User: The target is the transcription factor Pcc1 from rosids: MATPPQWEFSCDMEMYFGSEENASIVYAALAVDKELQPDKVKRLMTVSDGKLSVHFEATEARFLRASFSAFVDVLTLATKTIEEFGQVMKL

The starting binder is a nanobody, numbered sequentially along its chain: DVQLVESGGGLVQPGGSLRLSCAASGFTISDYNVGWFRQAPGKEREFIGAIARIMGGTFYAVSEKGRFTISRDNSKNTLYLQMNSLRPEDTAVYYCAAGKRDLLEPSGADYWGQGTLVTVSS

Predicted structure:
């Protein structure tokens, strides 16, 4: 009997952005990425009180490794953009 | 002089709890991926959980299903493993590990502790 995907690995992260607006901007940037292999990796993200919470599950270490790396890359870029251009442009 | 020293192992009844500690010296724990593995008799070293140096992401083998919680205290340079609802199959030597690569597999570790024995006896 074929079994459903066995989620062998998980990852949890929380990030604070100082405001609900900034956390939502980061969420929107990350939400653009579609999960290309939903039977191998799943991601759940929530925003509350200026905090982004993220949960990953993966069937194998290599898929979790790849998803975490891609997520960190997008998060890093989004964070730099907020610091340089987002809320700072208000006078 | 990198060292990882585990402590807190011992004999516990099924359903019991233990907290393991891993005191690090010779490096700053937040600069490394740090985590826990275990090795039961006759088995290979098995990943339990880790905290990534990047963003502090917390990784787990899902088979533990919330029974085990990994945490760290950077001010004490110490990694912890809280184990609840222990079962006889949790009997193993528990190892602390640190590395610059991810610890989802043993090959990612650059440093290992000596291990601490946990025995869960019915």
């Amino acid at each position: 009997m074929a079994t459903p995907p066995q989620w062998e690995f998980s990852c949890d992260m929380e990030m604070y952005f100082g405001s609900e607006e900034n956390a939502s901007i980061v969420y929107a940037a990350l939400a653009v990425d579609k999960e290309l292999q939903p039977d191998k990796v799943k991601r759940l993200m929530t925003v509350s009180d200026g905090k982004l919470s993220v949960h990953f599950e993966a069937t194998e270490a290599r898929f979790l490794r790849a998803s975490f790396s891609a997520f960190v890359d997008v998060l890093t870029l989004a964070t730099k953009t907020i610091e340089e251009f987002g809320q700072v442009m208000k006078l | 002089d990198v060292q990882l020293v585990e402590s807190g192992g011992g004999l516990v009844q099924p359903g019991g709890s233990l907290r393991l500690s891993c005191a690090a010296s010779g490096f700053t724990i937040s600069d490394y991926n740090v985590g826990w593995f275990r090795q039961a008799p006759g088995k290979e070293r098995e990943f339990i959980g880790a905290i990534a140096r990047i963003m502090g992401g917390t990784f787990y083998a899902v088979s533990e299903k919330g029974r085990f919680t990994i945490s760290r205290d950077n001010s004490k340079n110490t990694l912890y493993l809280q184990m609840n609802s222990l079962r006889p199959e949790d009997t193993a030597v528990y190892y602390c590990a640190a590395g610059k690569r991810d610890l989802l597999e043993p090959s990612g570790a650059d440093y290992w502790g000596q291990g601490t024995l946990v025995t869960v006896s019915s």

Reply: Every structure and binding outcome discussed here is a computational prediction, not a measurement.

User: The first trial is F59I, in the binder's CDR2. F59 rests against the target's C11, L64 and F68. How does isoleucine fare there?

Reply: It ranks far worse than the starting design, which remains the parent sequence. The variant cannot be placed on the target with confidence. Isoleucine is still hydrophobic, but it probably lacks the reach and flat face that let the ring span the target's strand at C11 and its helix at L64 and F68.

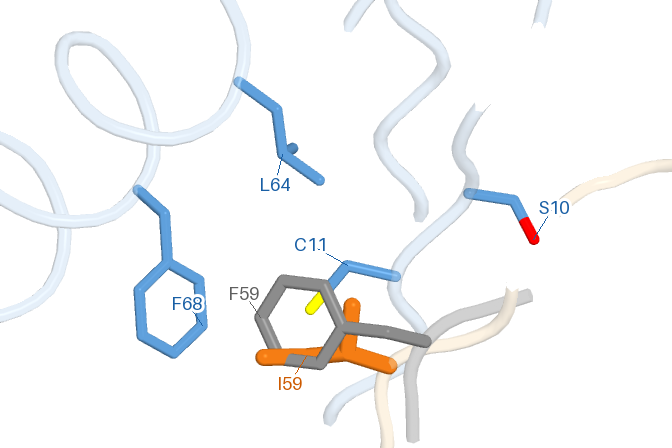
F59I beside target S10, C11, L64 and F68, with the old side chain gray, the new one orange and target residues blue. Dashes in these pictures mark polar contacts in a single prediction; the text counts only contacts that most of the models share.

User: In CDR3, the binder's L104 touches A61 and L64 on the target's helix. What does L104F do?

Reply: Predicted binding is essentially unchanged, so the parent sequence keeps leucine. Phenylalanine retains both contacts and also reaches the target's F9 and R65. There appears to be room for a larger hydrophobic group, although touching more residues brings no clear benefit.

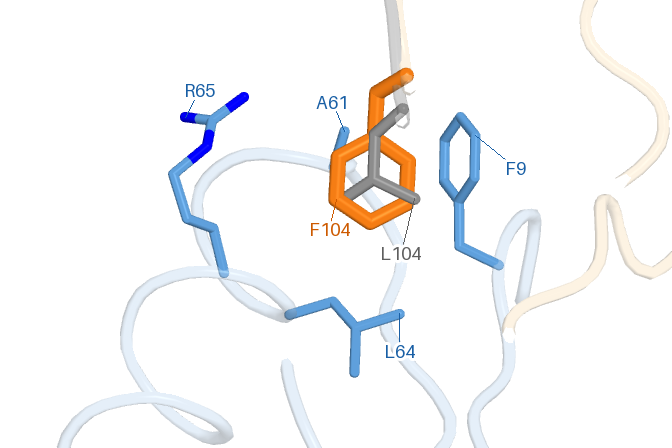
L104F with target F9, A61, L64 and R65.

User: What about F59G, which removes the side chain lying against target C11, L64 and F68?

Reply: Predicted binding is greatly reduced, and no reliable arrangement of the complex emerges. Glycine would leave the hydrophobic patch uncovered and may also loosen the binder's backbone. F59 stays.

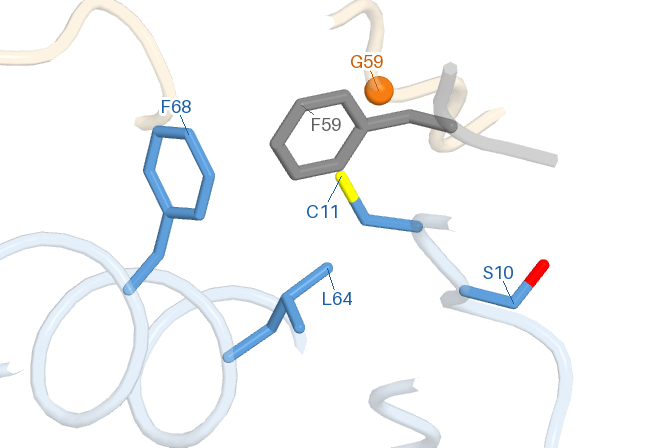
F59G with target S10, C11, L64 and F68.

User: Next door, the binder's T58 forms a backbone-to-backbone hydrogen bond with target D12. How does T58R compare?

Reply: It ranks better, and T58R enters the parent sequence. Arginine makes the same backbone bond, so the contacts do not explain the gain. A positive charge near the acidic D12 might help, but no salt bridge from R58 is predicted.

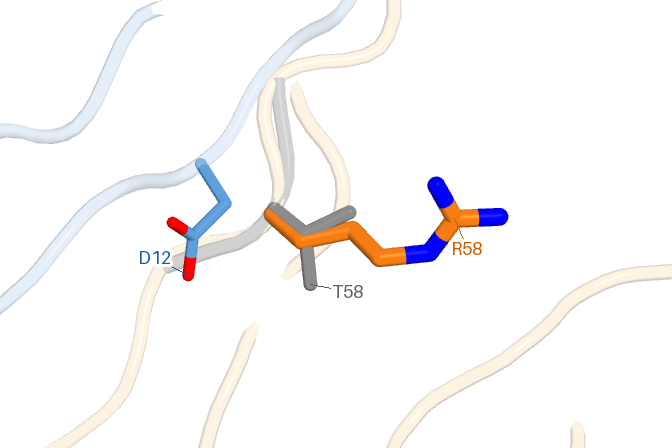
T58R next to target D12.

User: The binder's D102, in CDR3, lies against target R65 and forms a salt bridge with it. What happens with D102N?

Reply: The variant ranks far worse and is set aside. It has no dependable position on the target. Asparagine is nearly the same size as aspartate but is neutral, which suggests that the negative charge facing R65 is what matters.

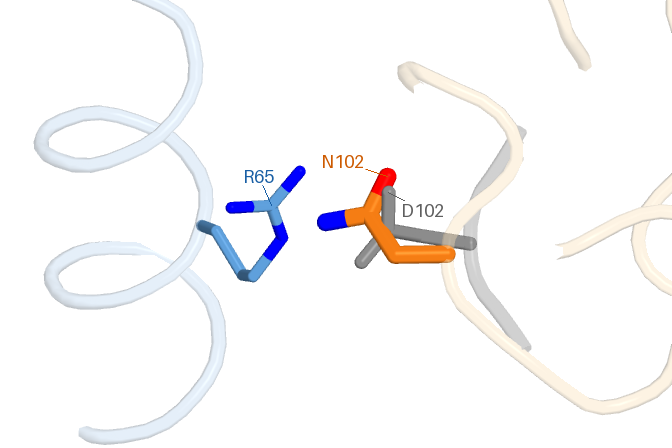
D102N laid onto the parent's pose, beside target R65.

User: This trial combines I54V and L104K. In the parent sequence, I54 in CDR2 touches target V72, and L104 touches target A61. What is the result?

Reply: Together they sharply reduce predicted binding, and neither is kept. The complex is too uncertain to read contacts from. Valine shortens a hydrophobic side chain, while lysine brings a positive charge to a largely nonpolar spot near target R65. Either or both could be responsible.

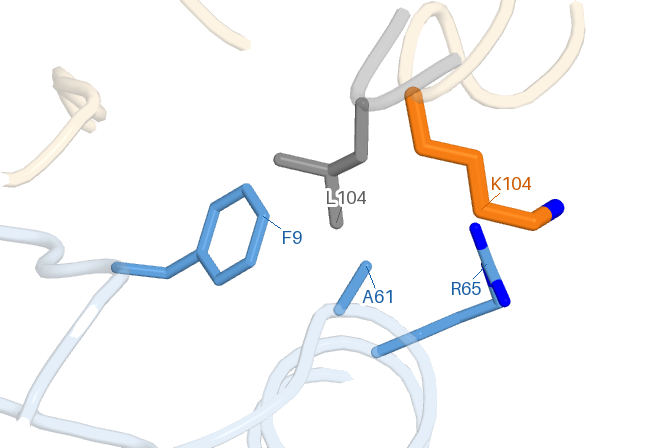
L104K overlaid on the parent's pose, with target F9, A61 and R65.

User: How about G56H with F59L? The binder's G56 only grazes target D12, while F59 covers target C11, L64 and F68.

Reply: This pair ranks far worse and is dropped, with no trustworthy placement of the binder. Loss of the aromatic ring is a plausible cause, given F59I and F59G. However, histidine could also disturb the CDR2 loop, and the trial does not separate the two effects.

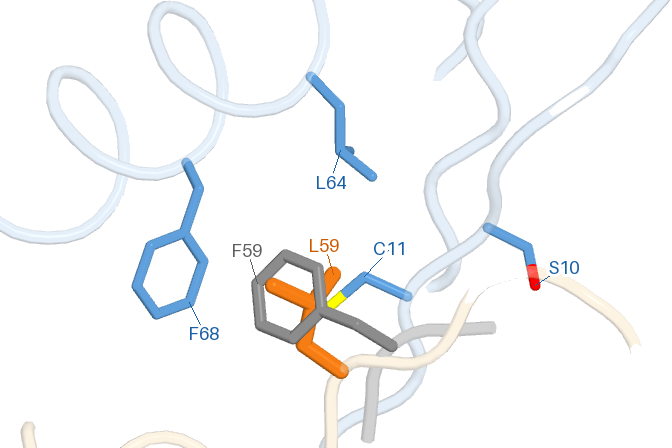
F59L laid onto the parent's pose, with target S10, C11, L64 and F68.

User: Now take R58L with L104M. R58 has its backbone bond to target D12, and L104 sits against target A61. Where does that rank?

Reply: It ranks worse, so the parent sequence stays as it is. L58 preserves the backbone bond, and M104 touches the target's A61, L64 and R65. These contacts offer no evident reason for the decline, and it cannot be assigned to one edit.

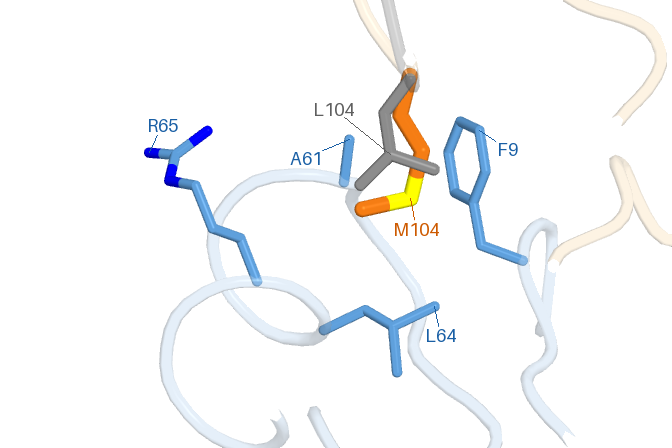
L104M among target F9, A61, L64 and R65.

User: The binder's M55, in CDR2, contacts target M15, L75 and L91. What follows from M55L?

Reply: Predicted binding is improved, and M55L is carried forward alongside R58. Leucine keeps the target's M15 and L75 and exchanges L91 for M13, while the binder's I54 gains a contact with target F68. The less flexible leucine may settle more neatly between the target's strand and helix, helping its neighbor to seat as well.

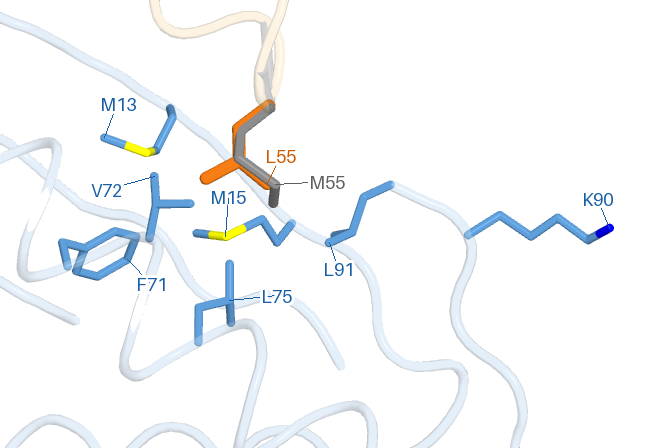
M55L with nearby target residues, including M13, M15, L75 and L91.

User: At this point the binder's L104 touches target F9 and A61. Does L104I make a difference?

Reply: It ranks far worse, and leucine is retained. Isoleucine still touches F9 and A61, but two interactions disappear elsewhere: a salt bridge from binder E105 to target R65, and the contact of binder I54 with target F68. Isoleucine branches right next to the backbone, which may shift CDR3 and alter how the whole binder sits.

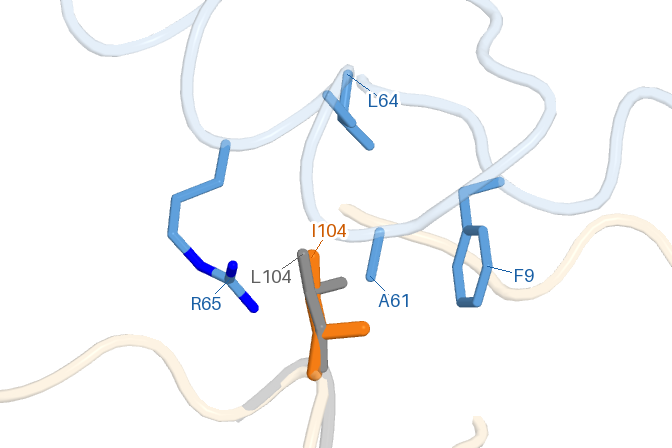
L104I with target F9, A61, L64 and R65.

User: G57 in the binder's CDR2 makes only faint contact with target C11, D12 and M13. What does G57K do?

Reply: Predicted binding is strongly reduced, so the edit is not adopted. No well-defined complex is predicted. This position lies close to the target's strand, where a long, charged side chain probably has trouble fitting among hydrophobic neighbors.

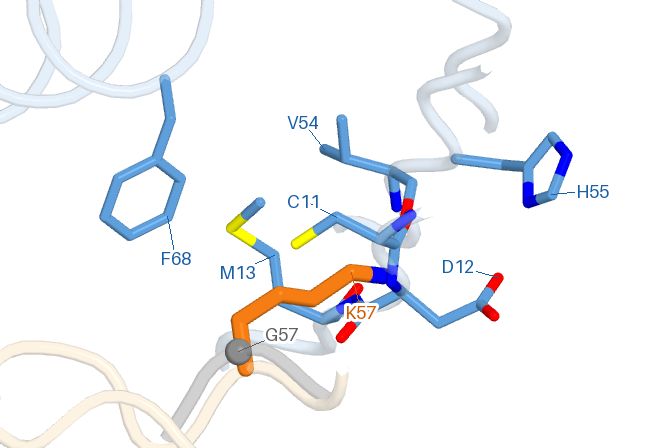
G57K overlaid on the parent's pose, near target C11, D12, M13 and F68.

User: The binder's L55 lies against target M13, M15 and L75. How does the shorter side chain of L55V fare?

Reply: It ranks about the same, and L55 remains in the parent sequence. Valine gives up those contacts and touches target F68, which binder I54 no longer reaches. The hydrophobic surface here seems to accept more than one packing arrangement.

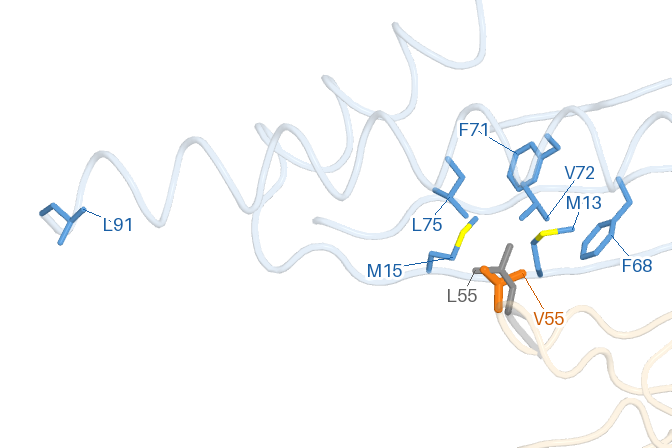
L55V with surrounding target residues, including M13, M15, F68 and L75.

User: And R58F, at the position whose backbone bonds to target D12?

Reply: That ranks far worse, leaving R58 in place. The binder's position becomes uncertain. A backbone bond does not require any particular side chain, so the cause is unclear, though a bulky, rigid ring may be hard to accommodate beside the paired strands.

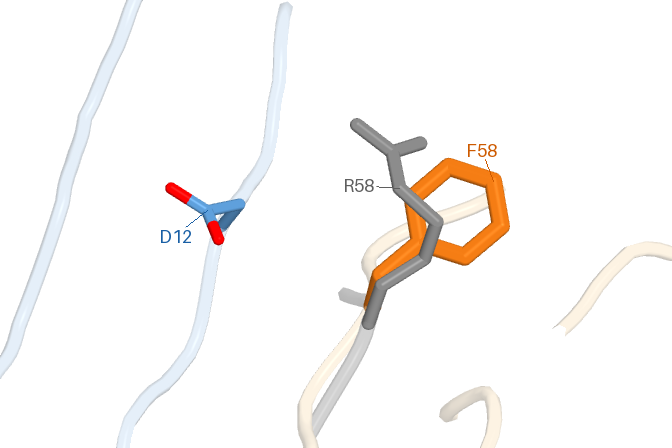
R58F laid onto the parent's pose, beside target D12.

User: The binder's G56 just brushes target D12. What is predicted for G56V?

Reply: Predicted binding is much reduced, with no convincing placement on the target, and glycine stays. The CDR2 turn may need a backbone shape that glycine adopts easily, or it may lack room for a side chain. Either would also fit the earlier pair containing G56H.

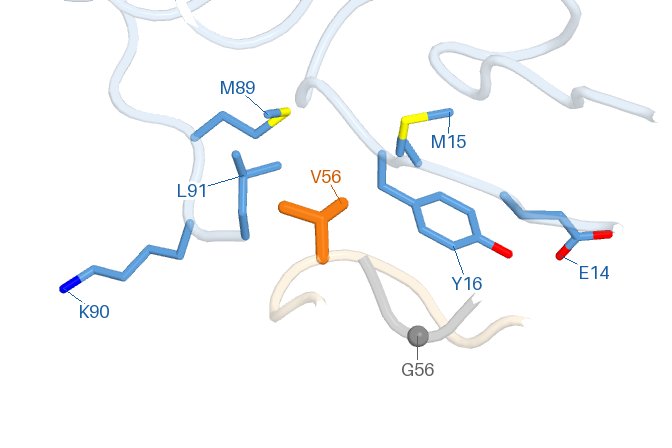
G56V overlaid on the parent's pose, near target E14, M15, Y16 and L91.

User: A52, also in the binder's CDR2, has only marginal contact with target F68. How does A52K rank?

Reply: Far worse than the parent sequence, which keeps alanine. Lysine does pack against F68, so the added contact alone does not account for the result. A likely cost is crowding, or partly burying a charge against a nonpolar ring.

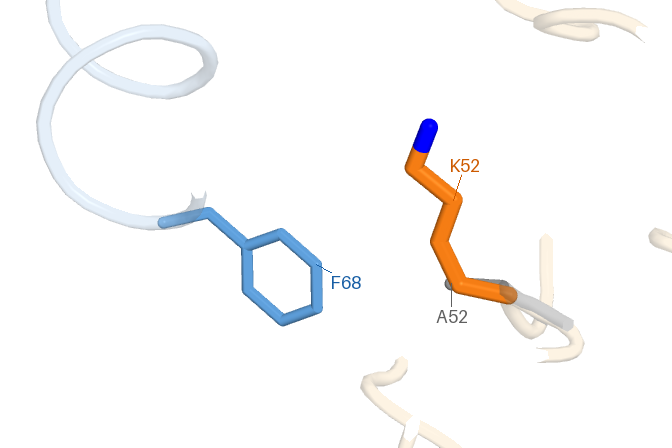
A52K next to target F68.

User: Consider G57A together with R58L. G57 lightly touches target C11, D12 and M13, and R58 bonds through its backbone to D12. What happens?

Reply: The pair ranks better, and both edits join the parent sequence. A57 nestles against the target's M13 and F68, and L58 keeps the backbone bond, although binder L55 loses its contact with M13. Alanine's methyl group plausibly fills a small hydrophobic space that cannot take lysine. Still, neither edit is tested alone, and R58L also appears in a pair that ranks worse, so the gain belongs to the combination.

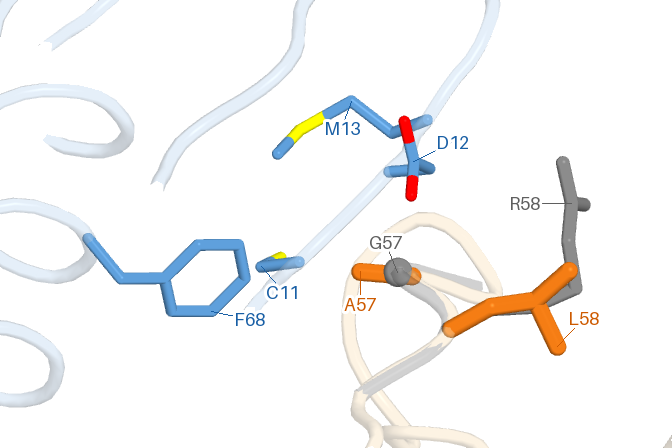
G57A and R58L with target C11, D12, M13 and F68.

User: What about I54L with L104V? The binder's I54 now touches target F68 and V72, and its L104 touches target F9, A61 and L64.

Reply: Predicted binding is greatly reduced, and neither edit is carried forward. The prediction is too unsure to assign new contacts. Valine branches next to the backbone, so it may share the difficulty of L104I, but reshaping position 54 could contribute too.

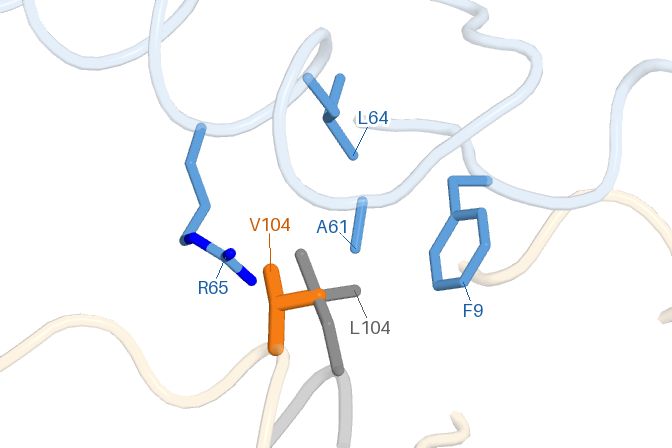
L104V with target F9, A61, L64 and R65.

User: Which design ranks best overall?

Reply: The one carrying M55L, G57A and T58L relative to the start, with position 58 reached by way of arginine. It ranks far better than the starting design, and its interface is predicted with confidence.

Its sequence is: DVQLVESGGGLVQPGGSLRLSCAASGFTISDYNVGWFRQAPGKEREFIGAIARILGALFYAVSEKGRFTISRDNSKNTLYLQMNSLRPEDTAVYYCAAGKRDLLEPSGADYWGQGTLVTVSS

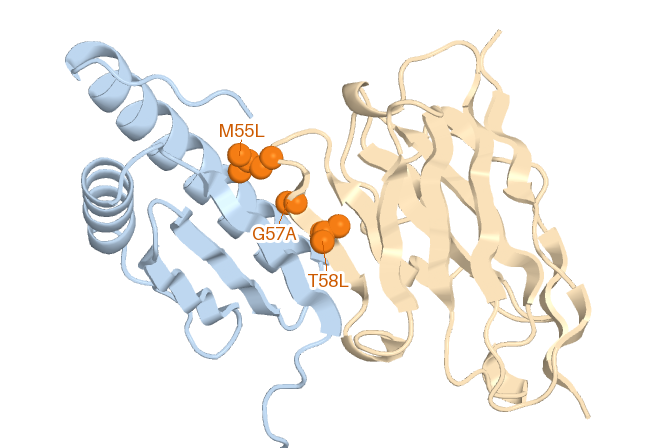
The whole final complex, with the target pale blue, the binder pale orange and side chains that differ from the start as orange spheres.

User: What does this target want from a binder?

Reply: The predictions favor backbone pairing along the target's strand, backed by hydrophobic packing against its helix. Binder L58, Y60 and V62 form backbone hydrogen bonds with target D12, S10 and E8, respectively, while binder F47 rests on target F9.

In the binder's CDR2, they favor the aromatic F59 over target C11, L64 and F68, with I54 against target F68 and V72. Position 55 suits leucine or valine, position 56 does best as glycine, and the small A57 works well paired with L58. In CDR3, position 104 suits leucine or phenylalanine, and position 102 favors a negative charge facing target R65. Salt bridges from binder E105 to target R65 and from binder K65 to target D12 also appear, though no edit probes them directly.

The predictions argue against removing the binder's ring at 59 or charge at 102, placing lysine at 52 or 57, adding bulk at 56, putting phenylalanine at 58, or branching next to the backbone at 104. Shape and charge appear to matter more than how many target residues a side chain touches.